Shaping an antibody against a Xanthomonadales DUF4224 protein

A lone phenylalanine, the only one in the sequence, sits on a helix at the binding site of this DUF4224 domain-containing protein from Xanthomonadales. The site also spans aliphatic and acidic side chains in helices and loops.

Target: MSIALTREEIADLTRCKLKAGQCAFLRKNGIRHYVDAHGWPVVTRAAVEGDHDQAQAPMRWKSNKAA

Starting antibody Fv: VH: EVQLLESGGGLVQPGGSLRLSCAASGIDDFYLYAVYWVRQAPGKGLEWIGSIGSWISKTTYYADSAKGRFTISRDNSKNTLYLQMNSLRAEDTAVYYCARSRGVFSTFIALWGQGTLVTVSS VL: DIQMTQSPSSLSASVGDRVTITCQASESISSNRLAWYQQKPGKAPKLLIYRASTLQSGVPSRFSGSGSGTDFTLTISSLQPEDFATYYCQQSSSSSNPTYTFGGGTKVEIK

This is the structural model for those sequences.
Amino acid sequence: MSIALTREEIADLTRCKLKAGQCAFLRKNGIRHYVDAHGWPVVTRAAVEGDHDQAQAPMRWKSNKAA
Amino acid sequence: EVQLLESGGGLVQPGGSLRLSCAASGIDDFYLYAVYWVRQAPGKGLEWIGSIGSWISKTTYYADSAKGRFTISRDNSKNTLYLQMNSLRAEDTAVYYCARSRGVFSTFIALWGQGTLVTVSS
Amino acid sequence: DIQMTQSPSSLSASVGDRVTITCQASESISSNRLAWYQQKPGKAPKLLIYRASTLQSGVPSRFSGSGSGTDFTLTISSLQPEDFATYYCQQSSSSSNPTYTFGGGTKVEIK
Repeated sequence: MSIALTREEIADLTRCKLKAGQCAFLRKNGIRHYVDAHGWPVVTRAAVEGDHDQAQAPMRWKSNKAA
Repeated sequence: EVQLLESGGGLVQPGGSLRLSCAASGIDDFYLYAVYWVRQAPGKGLEWIGSIGSWISKTTYYADSAKGRFTISRDNSKNTLYLQMNSLRAEDTAVYYCARSRGVFSTFIALWGQGTLVTVSS
Repeated sequence: DIQMTQSPSSLSASVGDRVTITCQASESISSNRLAWYQQKPGKAPKLLIYRASTLQSGVPSRFSGSGSGTDFTLTISSLQPEDFATYYCQQSSSSSNPTYTFGGGTKVEIK
């Protein structure tokens, strides 16, 4: 079991096949994600299983990009 | 302009069955939202009946008053939520609201329909 | 199931009054899972406050929420004519196995 969604899962979630559309969807809906070296979004399961109305701990460190 | 519209309410005998529908309009991404059924008996307070989760979590949850008798389902291709009610009793008489979460992956109920009346009487 | 007890069940107040409504949970709950709703006769409920103290968009600042553990309070700092309604608290359990419980409601009436 992966802690990140698969590319197929991200395509299903966003109903977009291309990275620009996927990232636009994730930004529009406030879904936390990172962007890999090739511009594809990386989405953890926690980002879609968590309640967006709950407080999140501040990020102290890290990914090369967060939305 | 997002709207939820309940339908299927009416008069039914005790022991009978009824299926309520809730159609969502003005929204392309309904599948991302948790959705809920909440009822209110005449002159009484609000009672959560059950819910069905969003895209990642599709699990249904039920209040004890509904378990074994009511079934929630959704058809995301039709933007429609359903409540199948079986073995109805007089105490099930209420206005039934469908409702959607405040936001994508939110657990707070925010957008409500207008309700549909179910009357269970001999 | 967690029971939510609201007090009072009804109250009468005048425009301009400070109104306080309380809600008590049968066991300690996370403030992050407590909400308040307003309902006017013949209308669906309207979300006022979520996470115990966060105002929903479009809700006037005279509404505020506070509390933690078992005891939660909705305050209307200066009651307006449009605030005569019934108010409900509501808790949700964890996001992985949610159940939702409403308080019995508090009817705020014109004095």

Binder residues are marked HC (heavy chain) or LC (light chain) and numbered sequentially along each chain; unmarked residues are the target's. All structures and binding effects here were computed, and none was measured. Each step modified the best design so far, called the template.

Step 1. HC D29→N + HC L32→I + HC V104→S improved predicted binding and became the template. The starting antibody had no reliable placement. Now HC N29 and HC I32 lay against F25, while HC N29 hydrogen-bonded to target N29 and HC S104 to that residue's backbone. Small, neutral polar groups plausibly suited this spot.

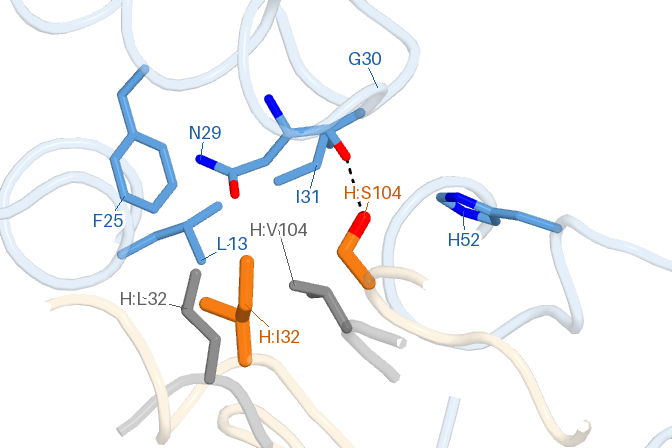
HC L32→I and HC V104→S near F25, N29 and I31, with old side chains gray, new ones orange and target residues blue. The close-ups each come from a single predicted structure, whose polar contacts are dashed; a bond that most other predictions lack is treated as absent in the text.

Step 2. HC Y31→F + HC R102→D + LC P98→W underperformed in silico. The pose became uncertain. HC Y31 had hydrogen-bonded to the L13 backbone, and HC R102 had formed a salt bridge with D53. Removing the hydroxyl and reversing the charge were both possible causes.

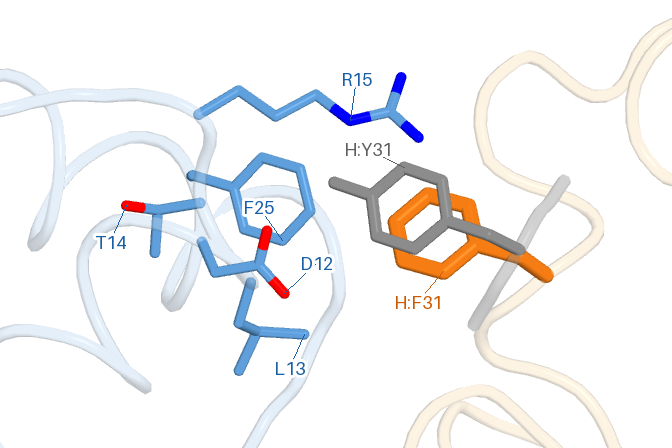
HC Y31→F beside L13, R15 and F25.

Step 3. Predicted binding was reduced by HC W55→K + HC F105→Y + LC S94→I. No dependable pose remained. HC W55 had covered L5, E9 and L13 and hydrogen-bonded to D12, while HC F105 had touched I31 and V48. More polar side chains probably fitted these largely hydrophobic contacts poorly.

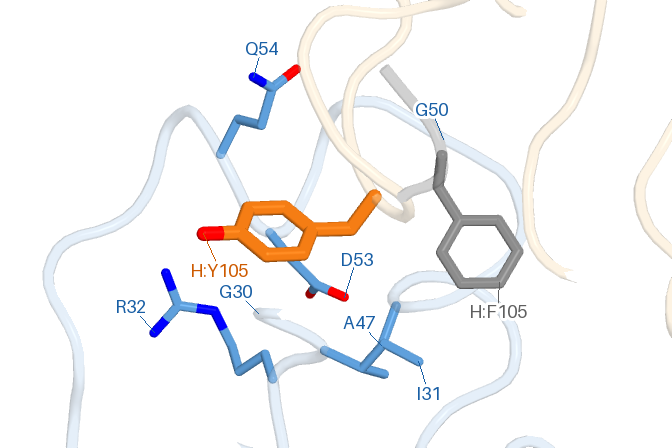
HC F105→Y near I31, A47 and G50.

Step 4. HC Y31→R + HC A34→Y + HC I56→L left predicted binding essentially unchanged, and the template stayed. In a shifted pose, HC Y34 bonded to the E49 and G50 backbone, and HC L56 touched E9 instead of V48. However, HC R31 brought positive charge near R15 and HC W55 lost packing, so the effects may have cancelled.

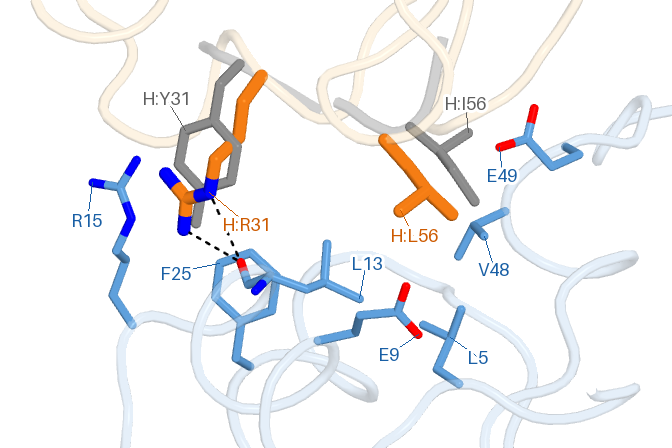
HC Y31→R and HC I56→L with E9, L13, R15 and E49.

Step 5. HC I32→S + HC W55→Y + HC T107→N brought a large predicted loss. The antibody could not be placed reliably. Smaller side chains presumably covered less of F25 and the L5/L13 patch, and the hydrogen bond from HC T107 to D51 was also at stake.

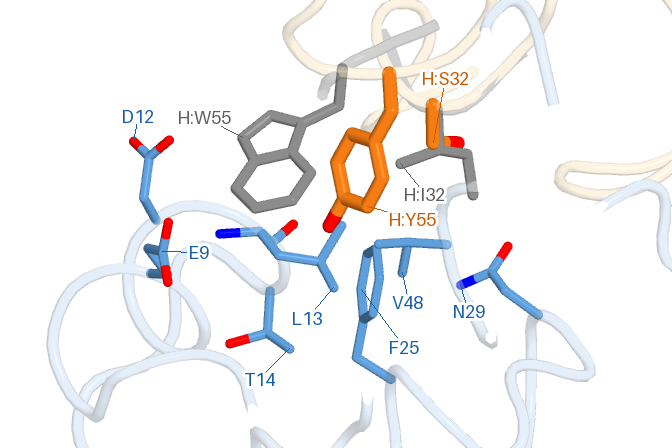
HC W55→Y and HC I32→S near D12, L13 and F25, with the variant overlaid on the earlier pose.

Step 6. HC I32→L + HC A34→R + HC V35→L gave a predicted gain and was carried forward. The restored leucine, HC L32, reached I31 as well as F25 and N29. HC R34 bonded to the E49 backbone, where alanine had made no steady contact; HC L35 stayed off the target. As the pose shifted, HC S104 met I31 and HC F105 met L13, suggesting a better hydrophobic fit.

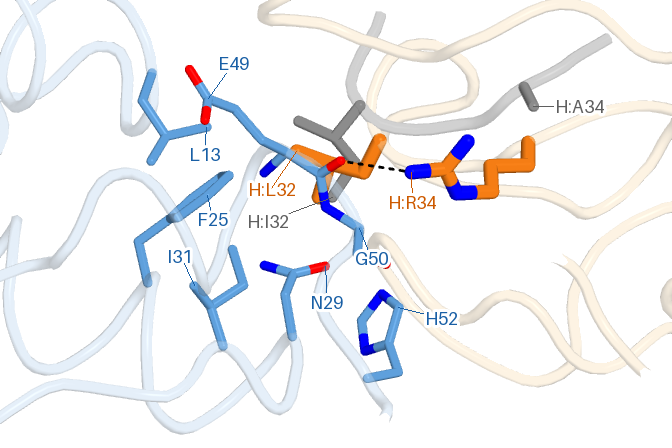
HC I32→L and HC A34→R with F25, I31 and E49.

Step 7. HC S57→M + HC T107→L + LC P98→L outperformed the template in silico and replaced it. HC M57 reached V48, which serine had not. HC L107 rested against G50 and H52, where threonine had by then only grazed G50. The added nonpolar contact probably helped, while LC L98 had no steady partner.

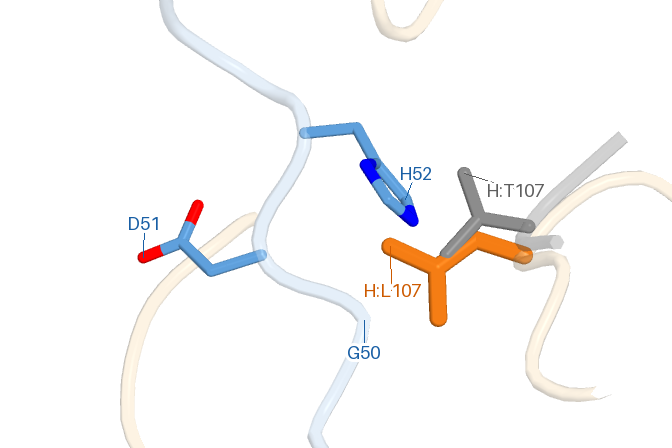
HC T107→L alongside G50, D51 and H52.

Step 8. With HC R34→S + HC L107→Y + LC S30→R, predicted binding was reduced. HC S34 lost the bond to the E49 backbone, perhaps for lack of reach, and HC S104 slipped off I31. HC Y107 made its own bond to that backbone, apparently without compensating. LC R30 did not engage.

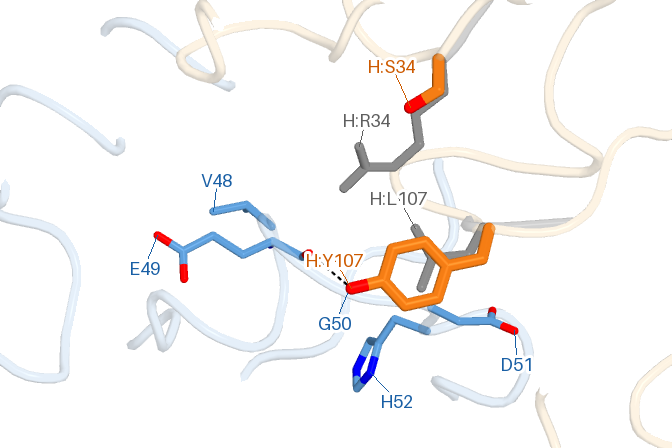
HC L107→Y and HC R34→S around E49, G50 and D51.

Step 9. A large predicted loss followed HC F105→G + HC L107→Y + LC S94→Y. The model settled on no trustworthy pose. Glycine removed the ring that had spanned L13, I31 and V48, a likely cause, though not one tested alone.

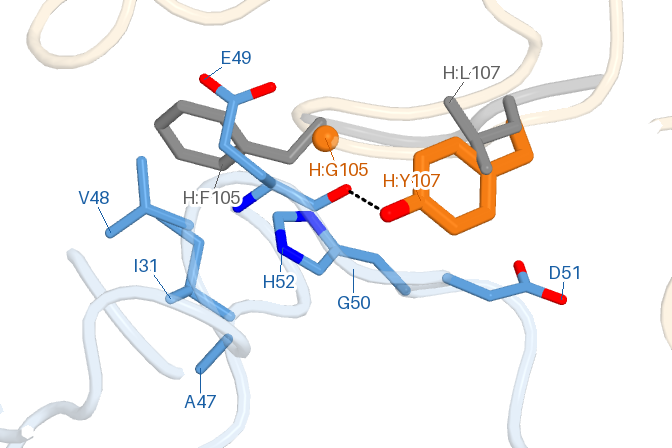
HC F105→G and HC L107→Y near I31, V48 and G50.

Step 10. HC K58→D + HC A110→G improved predicted binding, giving a new template. Neither position touched the target steadily before or after. HC S106 gained a hydrogen bond to D53, possibly through a loop adjustment, but direct contacts did not explain the gain.

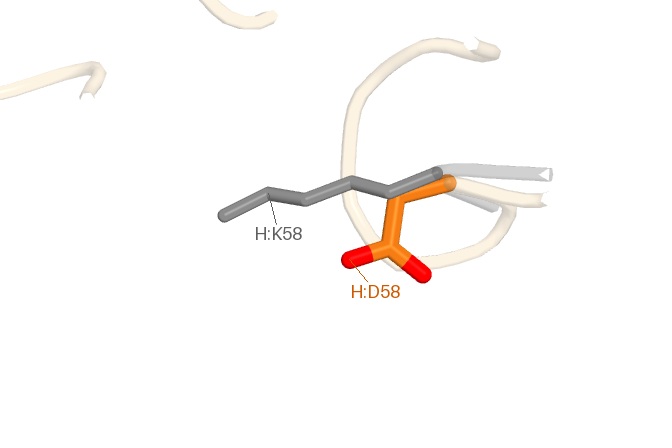
HC K58→D, with no target residue close enough to draw.

Step 11. HC Y31→W + HC S106→D + LC N32→H greatly reduced predicted binding. HC W31 kept the L13 backbone bond and reached F25, while LC H32 only skimmed the target. HC S106's bond and HC R102's salt bridge to D53 disappeared, although LC S30 and LC R33 picked up that residue. The new aspartate may have repelled D53.

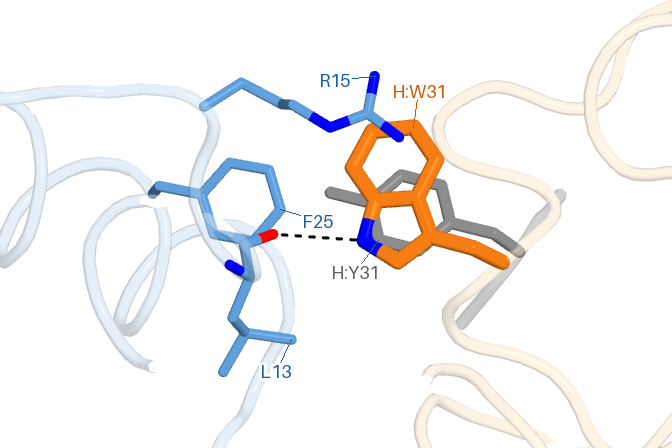
HC Y31→W beside L13, R15 and F25.

Step 12. HC F105→V + HC S106→T + LC R51→Q underperformed badly in silico. HC V105 kept V48 and made a backbone bond with G50, but lost L13 and I31. HC T106 and LC Q51 gave up their predecessors' bonds to D53, and the HC R102 salt bridge broke. Both the hydrophobic and polar anchors appeared weakened.

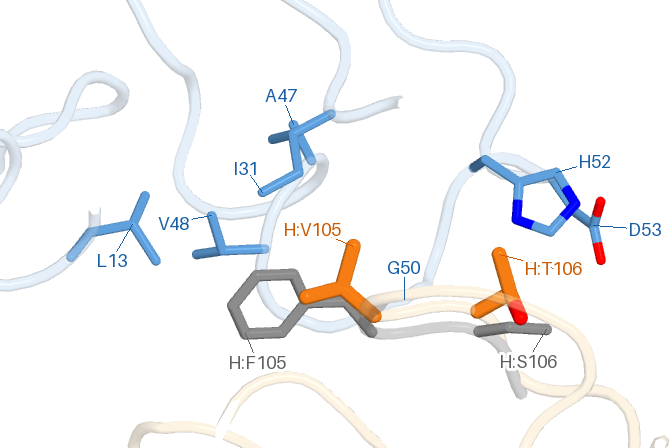
HC F105→V and HC S106→T with L13, I31, V48 and D53.

Step 13. Predicted binding was sharply reduced by HC N29→L + HC F108→K + LC N32→T. No convincing pose emerged. Leucine could not reproduce the side-chain hydrogen bond to target N29, and lysine replaced a ring that had leaned on D53. Either might have mattered.

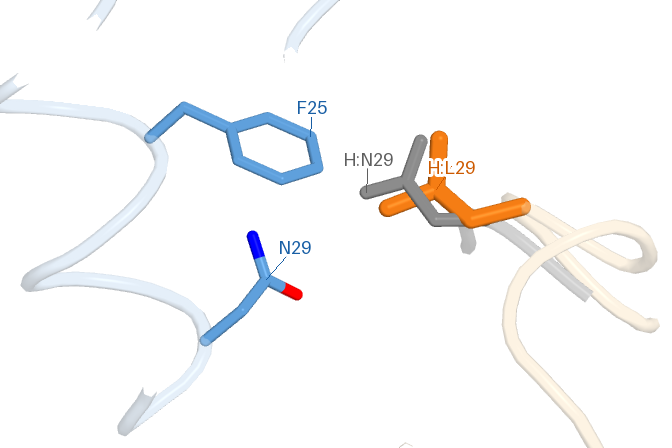
HC N29→L next to F25 and target N29.

Step 14. HC L32→P + HC L107→I produced a large predicted loss. The placement was again uncertain. Proline may have distorted the loop that held HC L32 against F25, N29 and I31, and isoleucine's branching may have fitted poorly beside G50.

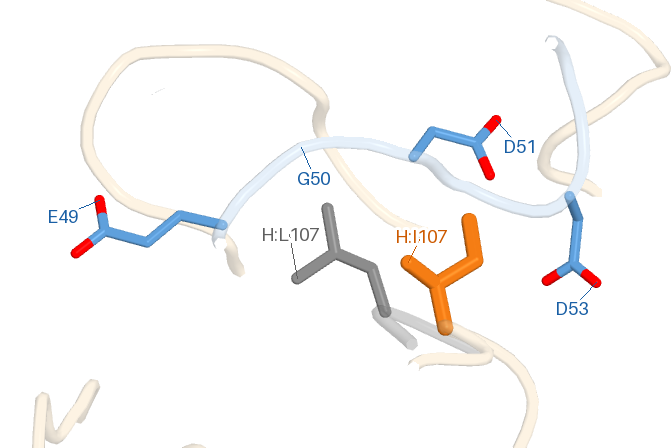
HC L107→I near E49, G50 and D51.

Step 15. HC N29→E + HC Y31→R + HC M57→P underperformed in silico. HC E29 stayed on F25 but lost the bond to target N29, HC R31 again sat near the like-charged R15, and HC P57 left V48. A new salt bridge between HC D28 and K28 seemingly did not make up the difference.

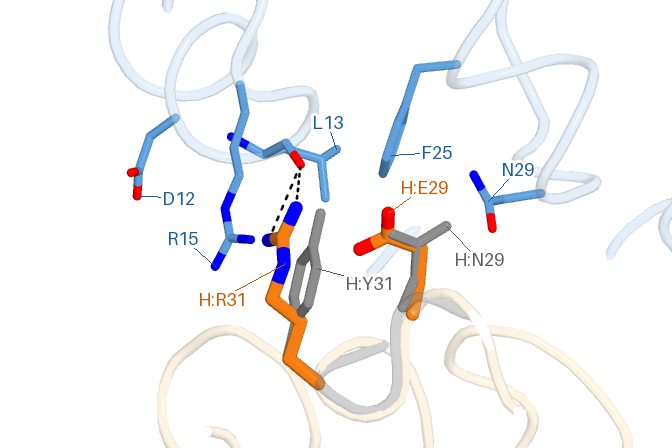
HC Y31→R and HC N29→E near R15, F25 and target N29, with the old binder overlaid on the new pose.

Step 16. HC F105→Y + HC S106→A + LC R51→E strongly reduced predicted binding. The pose could not be trusted. Alanine removed the hydroxyl that had bonded to D53, and glutamate replaced an arginine that had held the D53 backbone and touched Q54 and A55. Charge repulsion was plausible, as was a poor fit for tyrosine.

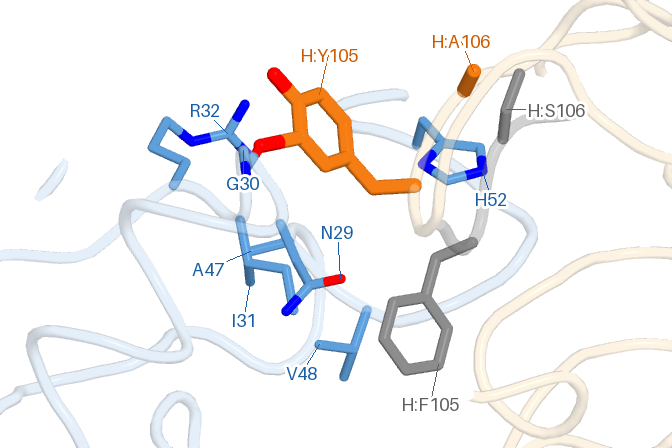
HC F105→Y and HC S106→A near I31, V48 and H52.

Step 17. The predicted loss from HC R34→W + HC S104→V + HC L107→T was large. HC W34 did not hold the E49 backbone, and HC V104 kept I31 but lost the N29 backbone bond. HC T107 bonded to D51, yet the shifted pose took HC L32 off I31 and HC M57 off V48. The backbone bonds may have helped position the antibody.

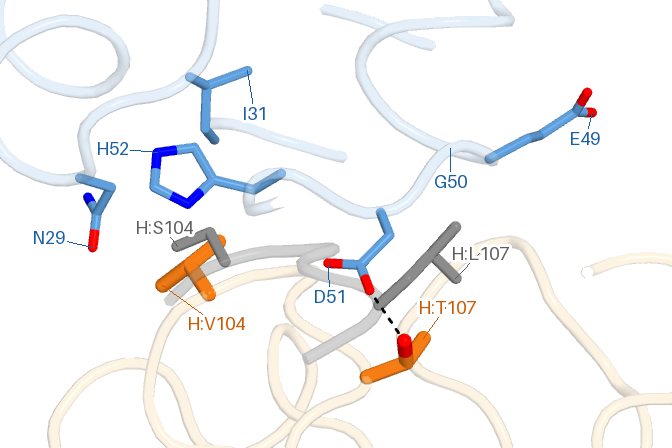
HC S104→V and HC L107→T with N29, I31 and D51.

Step 18. HC I56→L + HC S104→V + HC F105→G fell far short of the template in silico. HC L56 found L5, R45 and E49 as the pose moved, but HC G105 merely brushed the surface and HC V104 again lacked the N29 bond. Peripheral contacts apparently could not replace these.

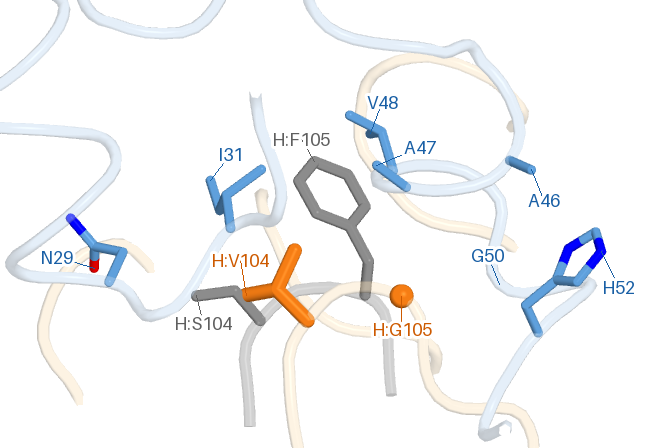
HC F105→G and HC S104→V near N29, I31 and V48.

The best design was the template from step 10, which far outperformed the start in silico and had a confidently modelled interface. It carried HC D29→N + HC A34→R + HC V35→L + HC S57→M + HC K58→D + HC V104→S + HC F105's neighbour replacement HC T107→L + HC A110→G + LC P98→L.

Final design: VH: EVQLLESGGGLVQPGGSLRLSCAASGIDNFYLYRLYWVRQAPGKGLEWIGSIGSWIMDTTYYADSAKGRFTISRDNSKNTLYLQMNSLRAEDTAVYYCARSRGSFSLFIGLWGQGTLVTVSS VL: DIQMTQSPSSLSASVGDRVTITCQASESISSNRLAWYQQKPGKAPKLLIYRASTLQSGVPSRFSGSGSGTDFTLTISSLQPEDFATYYCQQSSSSSNLTYTFGGGTKVEIK

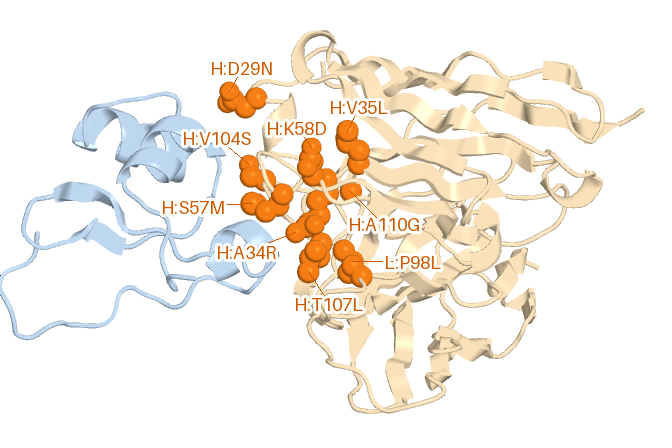
The final complex, with the target pale blue, the binder pale orange and side chains changed from the start as orange spheres.

Because replacements always came in groups, preferences at single positions remain inferences. The predictions favored broad hydrophobic coverage: HC F105 across L13, I31 and V48, HC W55 over L5, E9 and L13, HC L32 on F25 and I31, HC M57 on V48, and HC L107 against G50.

Around that core, they favored well-placed hydrogen bonds: HC N29 and HC S104 to target N29, HC Y31 to the L13 backbone, HC W55 to D12, and HC R34 to the E49 backbone. D53 was best met by positive charge and a small hydroxyl, from HC R102, LC R51 and HC S106, with HC F108 alongside.

The predictions argued against acidic side chains near D53, smaller or more polar substitutes for HC W55 and HC F105, valine in place of HC S104, and proline at HC 32 or HC 57. Arginine facing R15 appeared only in designs with no predicted gain.